A binder for this site has to cover a helical surface where leucines and small alanines lie among charged side chains. Burying the nonpolar parts is favorable, but stripping water from a charge is costly unless a partner takes its place. The target is a TIGR03086 family metal-binding protein from an unclassified Amycolatopsis.

Target sequence: MALDRFLLASKGFADHLRAVSPDRWTAPTPCTEWDVRALVNHMTRGNINYVGLLRGATREEFLALRDADALGDDPVGAFAESVRVFAAAFAEDGALDRVVDYPLGKLTGGRALDVRTADSAVHTWDLARALGADDTLDPSLVAWLDEDFDAIYAGLALGPRFFAAPPPGPPGASRQDRLLTRFGRDPR

Starting minibinder, 67 residues: ESALERQFRKLRRILKALRRMGPGDPAERRRLRRMLRRILRAIVRLMFGDDNDDDDDDDDDDDDELD

This is the structural model for those sequences.
């Protein structure tokens, strides 16, 4: 179920978010533009902005808010609320069939939900790496992303790193490590 | 079965019921939608270590929205 996968991916992120100690909010992440706080803000703001797309926001409005603070004084609470609001919006009648103005190309709500789920799973890995934690993603999410990658991203104006030929993998590369290479990460 | 696993099971059942029903019964769709919102709130609260929605009344009420 698409919404089930989103909630599973969000749980993975939440598990690491709850573990962020006070001194780790400024730690770097694999996303060179974001420290931990900025990554958590990106995740929270993204959930809110996707709801905006369902409500008719343009890609210009979406991008204008991309870096706006959504965390305030309670990052954990802000992220939790953003997940609840996203899930409720995408569960509404007609939401999955509605066409939305996603910045990389128009999508149905159903495809937007899958794109958001993929992003949430990959950013779970980014957060885990920033914290030095176990970066193992849920195997069902990894399997789904690996098998459905082309369908999730079909027709979107992705950067070359998403579709570049994978670099030669290290010996014994796991399914997750090969998948992360497709998302432009170095899983070493 | 953990409380969170129980809520995911309820979520899957309600989403399946909504798909099977289609547009036919607006009052029943509204009831299932209210239950869905309750389940989503419970899942999010449990993700963050709040287990006050892990009481036994959810087990007794599993069939009030599904056939």
């Amino acid at each position: 179920m698409a919404l089930d996968r989103f909630l599973l991916a969000s749980k993975g992120f939440a598990d690491h978010l709850r573990a962020v100690s006070p001194d780790r909010w400024t730690a770097p992440t694999p996303c060179t533009e974001w420290d931990v706080r900025a990554l958590v803000n990106h995740m929270t703001r993204g959930n809110i902005n996707y709801v905006g797309l369902l409500r008719g926001a343009t890609r210009e409005e979406f991008l204008a808010l991309r870096d706006a603070d959504a965390l305030g004084d309670d990052p954990v609470g802000a992220f939790a609320e953003s997940v609840r609001v996203f899930a409720a919006a995408f569960a509404e009648d007609g939401a999955l069939d509605r066409v939305v103005d996603y910045p990389l190309g128009k999508l149905t709500g159903g495809r937007a939900l899958d794109v958001r789920t993929a992003d949430s799973a990959v950013h779970t890995w980014d957060l885990a790496r920033a914290l030095g934690a176990d970066d193992t993603l849920d195997p069902s999410l990894v399997a789904w992303l690996d098998e459905d990658f082309d369908a999730i991203y079909a027709g979107l104006a992705l950067g070359p790193r998403f579709f570049a030929a994978p670099p030669p993998g290290p010996p014994g590369a796991s399914r997750q490590d090969r998948l992360l290479t497709r998302f432009g990460r170095d899983p070493r | 079965e953990s409380a969170l696993e129980r809520q995911f099971r309820k979520l899957r059942r309600i989403l399946k019921a909504l798909r099977r029903m289609g547009p036919g019964d607006p009052a029943e769709r509204r009831r299932l939608r209210r239950m869905l919102r309750r389940i989503l709130r419970a899942i999010v609260r449990l993700m963050f270590g709040d287990d006050n929605d892990d009481d036994d009344d959810d087990d007794d009420d599993d069939d009030d929205e599904l056939d």

The binder's first helix uses Leu4, Phe8 and Arg12 to meet the target around Asp4, Leu7, Leu8 and Lys11. Its second helix runs from the target's Asp93 loop, past Ala87 and Ala80, to Arg18. All structures and outcomes here are predictions from computer models, with no experimental test behind them.

Each mutant is compared with the template, the best design up to that point. Replacements are always in the binder.

## Mutant 1: F8N and V44I

Predicted binding is sharply reduced by F8N with V44I. In the template, Phe8 lies against the target's Asp4, Leu7 and Leu8, and Val44 against its Ala80 and Arg84. The mutant has no reliable docked structure. Trading an aromatic ring for a small amide beside leucines seems more disruptive than adding a carbon to valine, but the two effects cannot be separated.

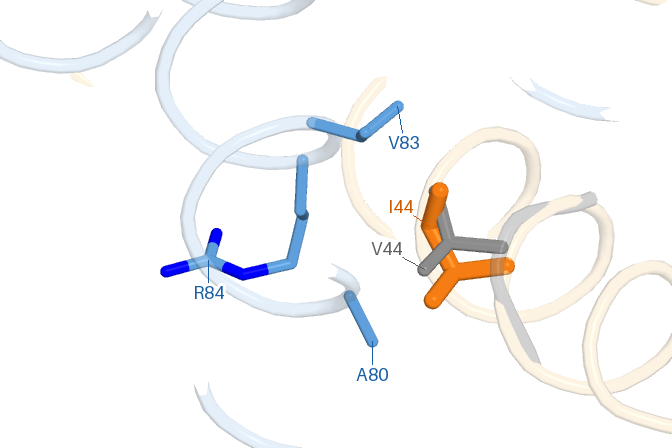
V44I near target Ala80, Val83 and Arg84, with the old side chain gray, the new one orange and target residues blue. Here and below, any dashes link polar atoms that lie close in one sampled model; some don't hold up in repeat predictions, and the text doesn't count them.

## Mutant 2: L11F and L36M

With L11F and L36M, predicted binding is reduced. Leu11 only grazes the target's Asp4 and Leu7, whereas Phe11 rests on its Leu3 and Leu7. Met36 likewise sits more firmly on target Ala91 than Leu36 does. Elsewhere contacts shift, with binder Phe8 leaving target Asp4. These changes do not clearly explain the loss: more packing need not mean a better fit.

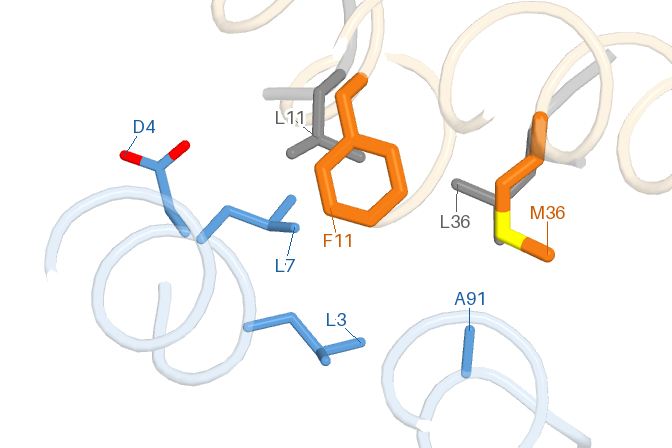
L11F and L36M with target Leu3, Asp4, Leu7 and Ala91.

## Mutant 3: R29Y and F48P

R29Y and F48P together leave predicted binding greatly reduced, with no convincing complex. Tyrosine cannot reproduce Arg29's salt bridge to target Asp93. Proline removes a ring that touches the target's Ala14, Arg18, Val76, Phe79 and Ala80, and, lacking a backbone NH, may also distort the helix. Either replacement could be responsible.

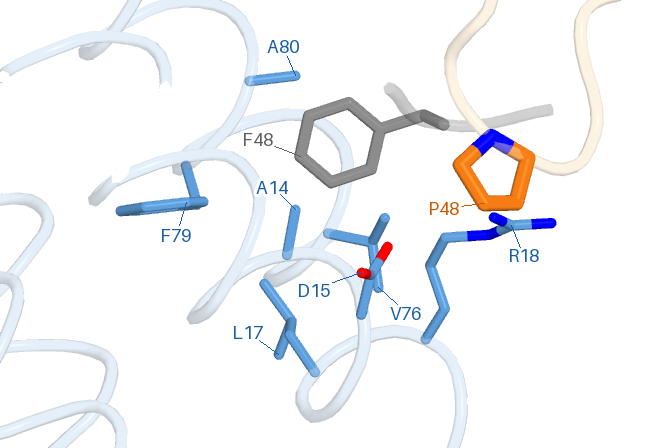
F48P laid onto the template's pose, near target Ala14, Arg18, Val76, Phe79 and Ala80.

## Mutant 4: L4D and F8E

For L4D with F8E, predicted binding is again much reduced, and the model finds no dependable pose. Leu4 had leaned on target Lys11, and Phe8 on the neighboring leucines. Although aspartate could in principle pair with the lysine, glutamate brings a negative charge close to target Leu7, Leu8 and Asp4, probably a poor match for all of them.

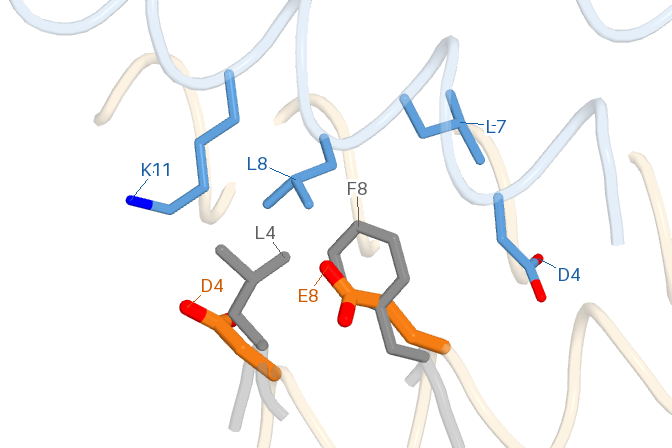
L4D and F8E with target Asp4, Leu7, Leu8 and Lys11.

## Mutant 5: L40I and F48Q

Combining L40I and F48Q gives greatly improved predicted binding. Leu40 meets the target's Ala87 and Ala88, while Ile40 meets its Arg84 and Ala87. Gln48 keeps only Val76 and Ala80 from the phenylalanine's broad footprint, but binder Met47 now reaches target Ala14 and Val83, and binder Leu11 settles on target Leu7. Removing the ring may let the helices seat better, though the isoleucine could matter as much. Both replacements enter the template.

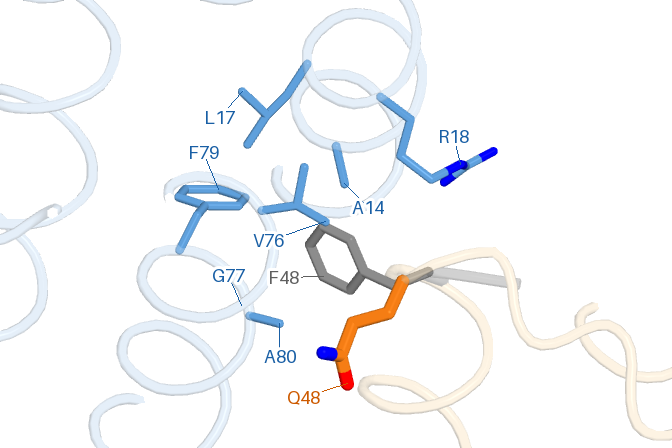
F48Q with target Ala14, Arg18, Val76, Phe79 and Ala80.

## Mutant 6: L15V

L15V alone reduces predicted binding. Leu15 packs against the target's Met1 and Leu3, but the shorter valine only brushes Met1. The binder also loses its Leu11 contact with target Leu7 and its Arg19 contact with Met1. Leucine's reach seems to help hold this part of the first helix against the target.

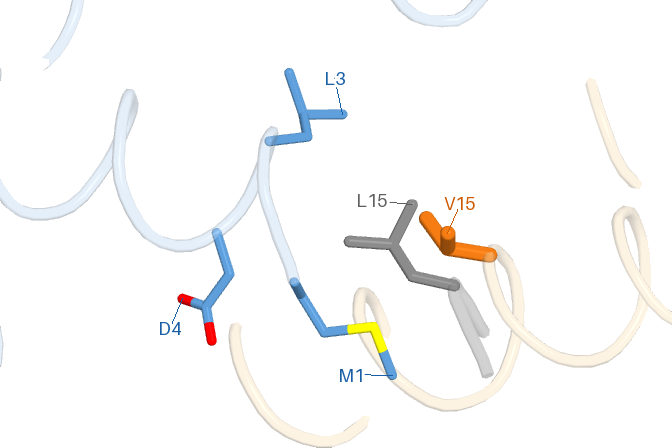
L15V with target Met1, Leu3 and Asp4.

## Mutant 7: R33K and L46N

Predicted binding is improved when R33K accompanies L46N. Lys33 keeps the arginine's salt bridge to target Asp93 and its hydrogen bond to the Ala91 backbone, while giving up packing on that loop. Leu46 hardly reaches target Arg18, whereas Asn46 lies against target Lys11 and hydrogen-bonds to it. That new bond is a plausible source of the gain, although neither replacement is tried alone. Both are carried forward.

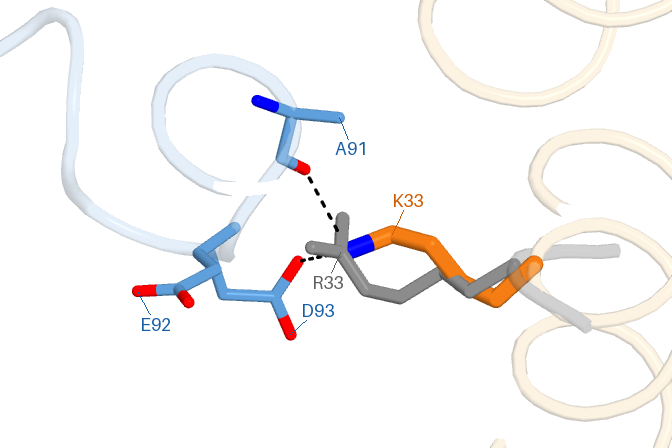
R33K with target Ala91, Glu92 and Asp93.

## Mutant 8: L15R

With L15R, predicted binding is strongly reduced. Leu15, which in this template lies on the target's Leu3 and Asp4, gives way to an arginine that touches Met1 and forms a salt bridge with Asp4. Meanwhile binder Leu11 and Arg12 lose their packing on target Leu7 and Asp4, respectively. As with valine, contact with Leu3 disappears, and the new ion pair apparently cannot make up for the lost packing.

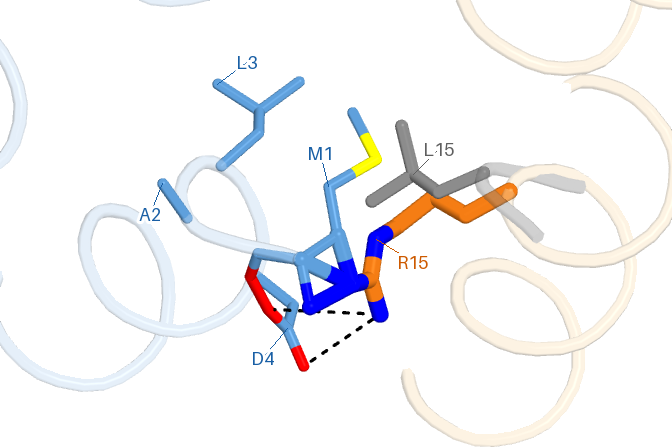
L15R with target Met1, Leu3 and Asp4.

## Mutant 9: F8N and R29K

F8N paired with R29K leaves predicted binding far below the template's. Lys29 preserves the salt bridge to target Asp93. Asn8, however, only skims the target's Asp4 and Leu8, where Phe8 covers Leu7 and Leu8, and binder Leu11 also comes off Leu7. This points toward the missing ring as the likelier cause.

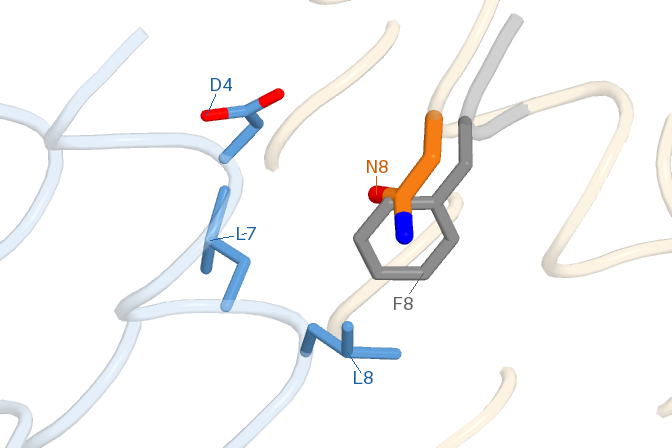
F8N with target Asp4, Leu7 and Leu8.

## Mutant 10: L4W and R12P

Predicted binding is reduced for L4W with R12P. Trp4 adds target Leu8 to the Lys11 contact that leucine makes. Pro12 largely gives up the arginine's contact with target Asp4, and binder Phe8 and Leu11 both leave target Leu7. A proline within the helix is a reasonable suspect, but the bulky tryptophan could contribute.

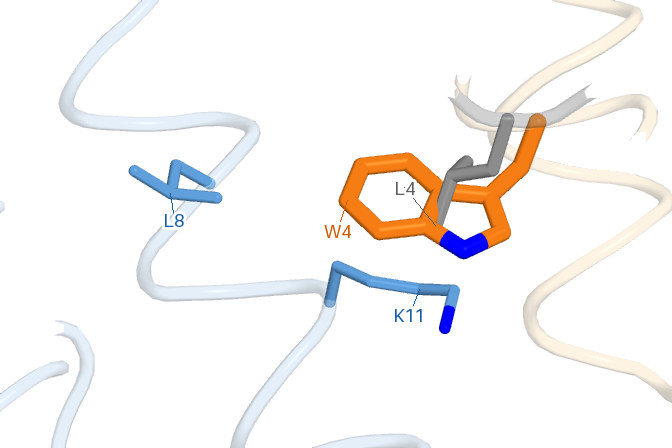
L4W with target Leu8 and Lys11.

## Mutant 11: L4S and K33N

L4S and K33N leave predicted binding essentially unchanged. Ser4 keeps little of the leucine's contact with target Lys11, and Asn33 loses the lysine's bonds to target Ala91 and Asp93. New contacts may compensate: binder Phe8 reaches Lys11, and Asn46 makes a backbone hydrogen bond with target Arg18. Neither original side chain seems indispensable, but the template stays as it is.

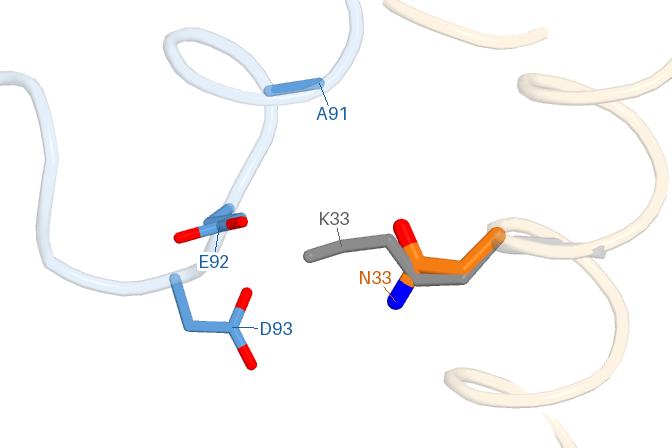
K33N with target Ala91, Glu92 and Asp93.

## Mutant 12: I40W and V44P

I40W with V44P brings a large reduction in predicted binding, and no trustworthy pose remains. Ile40 and Val44 lie on successive helical turns, against the target's Ala80, Arg84 and Ala87. Small alanines allow helices to approach closely, so tryptophan may wedge them apart, while proline may kink the binder.

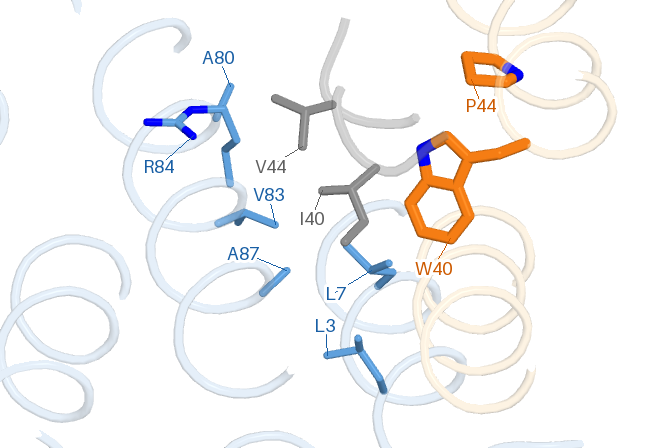
I40W and V44P laid onto the template's pose, near target Ala80, Val83, Arg84 and Ala87.

## Mutant 13: F8K and L11M

Under F8K and L11M, predicted binding is heavily reduced, with no well-defined complex. In the template, Phe8 and Leu11 together cover the target's Asp4, Leu7 and Leu8. Methionine keeps position 11 nonpolar, so the charge at position 8 is the more likely problem, in line with the asparagine and glutamate mutants.

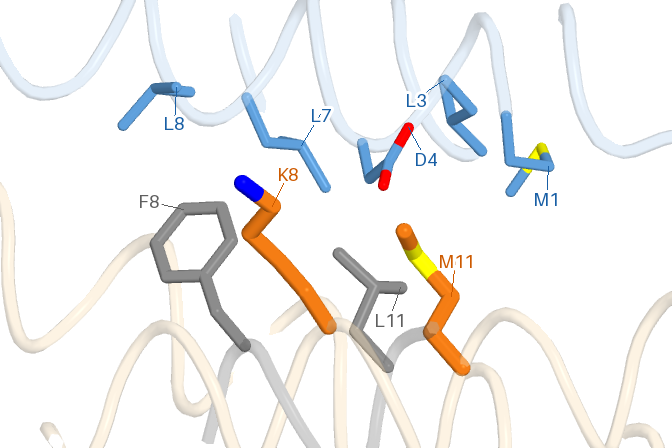
F8K and L11M with target Leu3, Asp4, Leu7 and Leu8.

## Mutant 14: L4F

L4F by itself improves predicted binding. Leucine contacts only target Lys11, while phenylalanine spans Lys11 and Leu8, although binder Phe8 lets go of target Leu7. The ring probably buries more of the leucine and of the lysine's hydrocarbon stem. Tryptophan reached the same residues in mutant 10, where Pro12 may have masked any benefit. Phe4 joins the template.

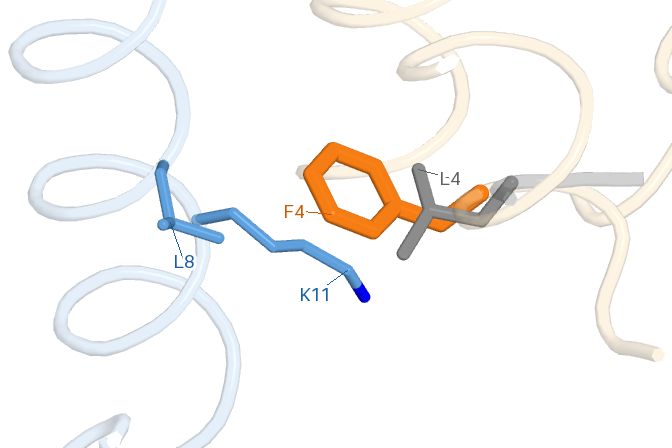
L4F with target Leu8 and Lys11.

## Mutant 15: I40E and R41L

Predicted binding is severely reduced by I40E with R41L, and the docking becomes uncertain. Ile40 rests on the target's Arg84 and Ala87, while Arg41 makes only glancing contact with Arg84. Glutamate might pair with that arginine, but burying its charge against alanine is probably costly. An effect of Leu41 cannot be excluded.

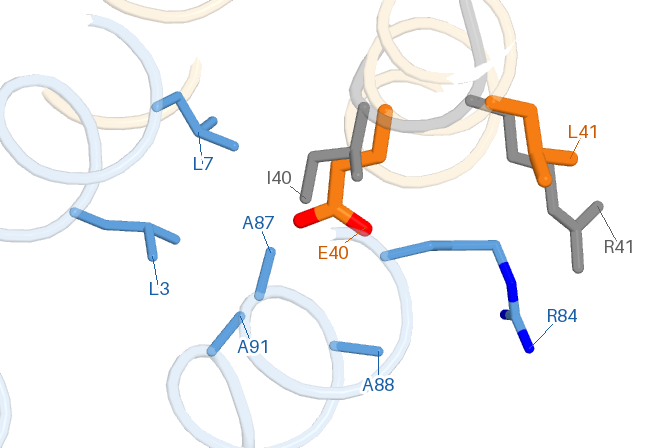
I40E and R41L with target Arg84, Ala87, Ala88 and Ala91.

## What the target wants

The best design is mutant 14, which carries L4F, R33K, L40I, L46N and F48Q. Its interface is confidently modelled, and its predicted binding is greatly improved over the start.

Final sequence: ESAFERQFRKLRRILKALRRMGPGDPAERRRLKRMLRRIIRAIVRNMQGDDNDDDDDDDDDDDDELD

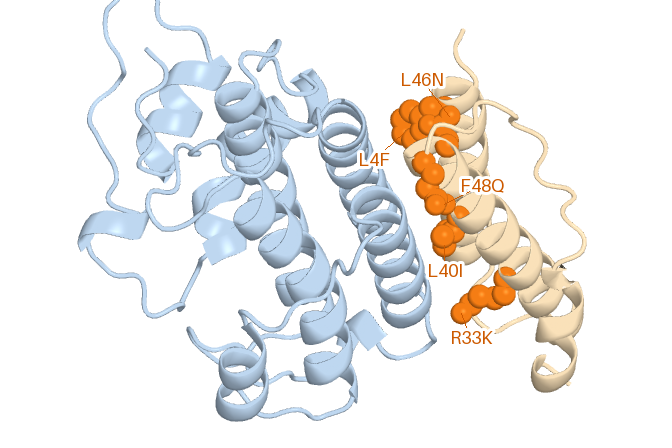
The final complex, with the target pale blue, the binder pale orange and side chains that differ from the start as orange spheres.

On the binder's first helix, the predictions favor nonpolar cover for the target's Leu3, Leu7 and Leu8: phenylalanine at positions 4 and 8, and leucine at 11 and 15. Arg12 supplies a salt bridge to target Asp4.

On the second helix, they favor compact Ile40 and Val44 against the target's Ala80, Arg84 and Ala87, with Met47 spanning its Ser10, Lys11, Ala14 and Val83. Polar amides suit the helix end, Asn46 bonding to target Lys11 and Gln48 resting on Val76 and Ala80, though each arrived with a second replacement. Basic side chains at 29 and 33 pair with target Asp93, but the one at 33 appears dispensable.

The predictions argue most directly against shortening or charging position 15. On the evidence of paired replacements, they also disfavor polar or charged residues at 8, a very bulky or acidic residue at 40, and proline in either helix.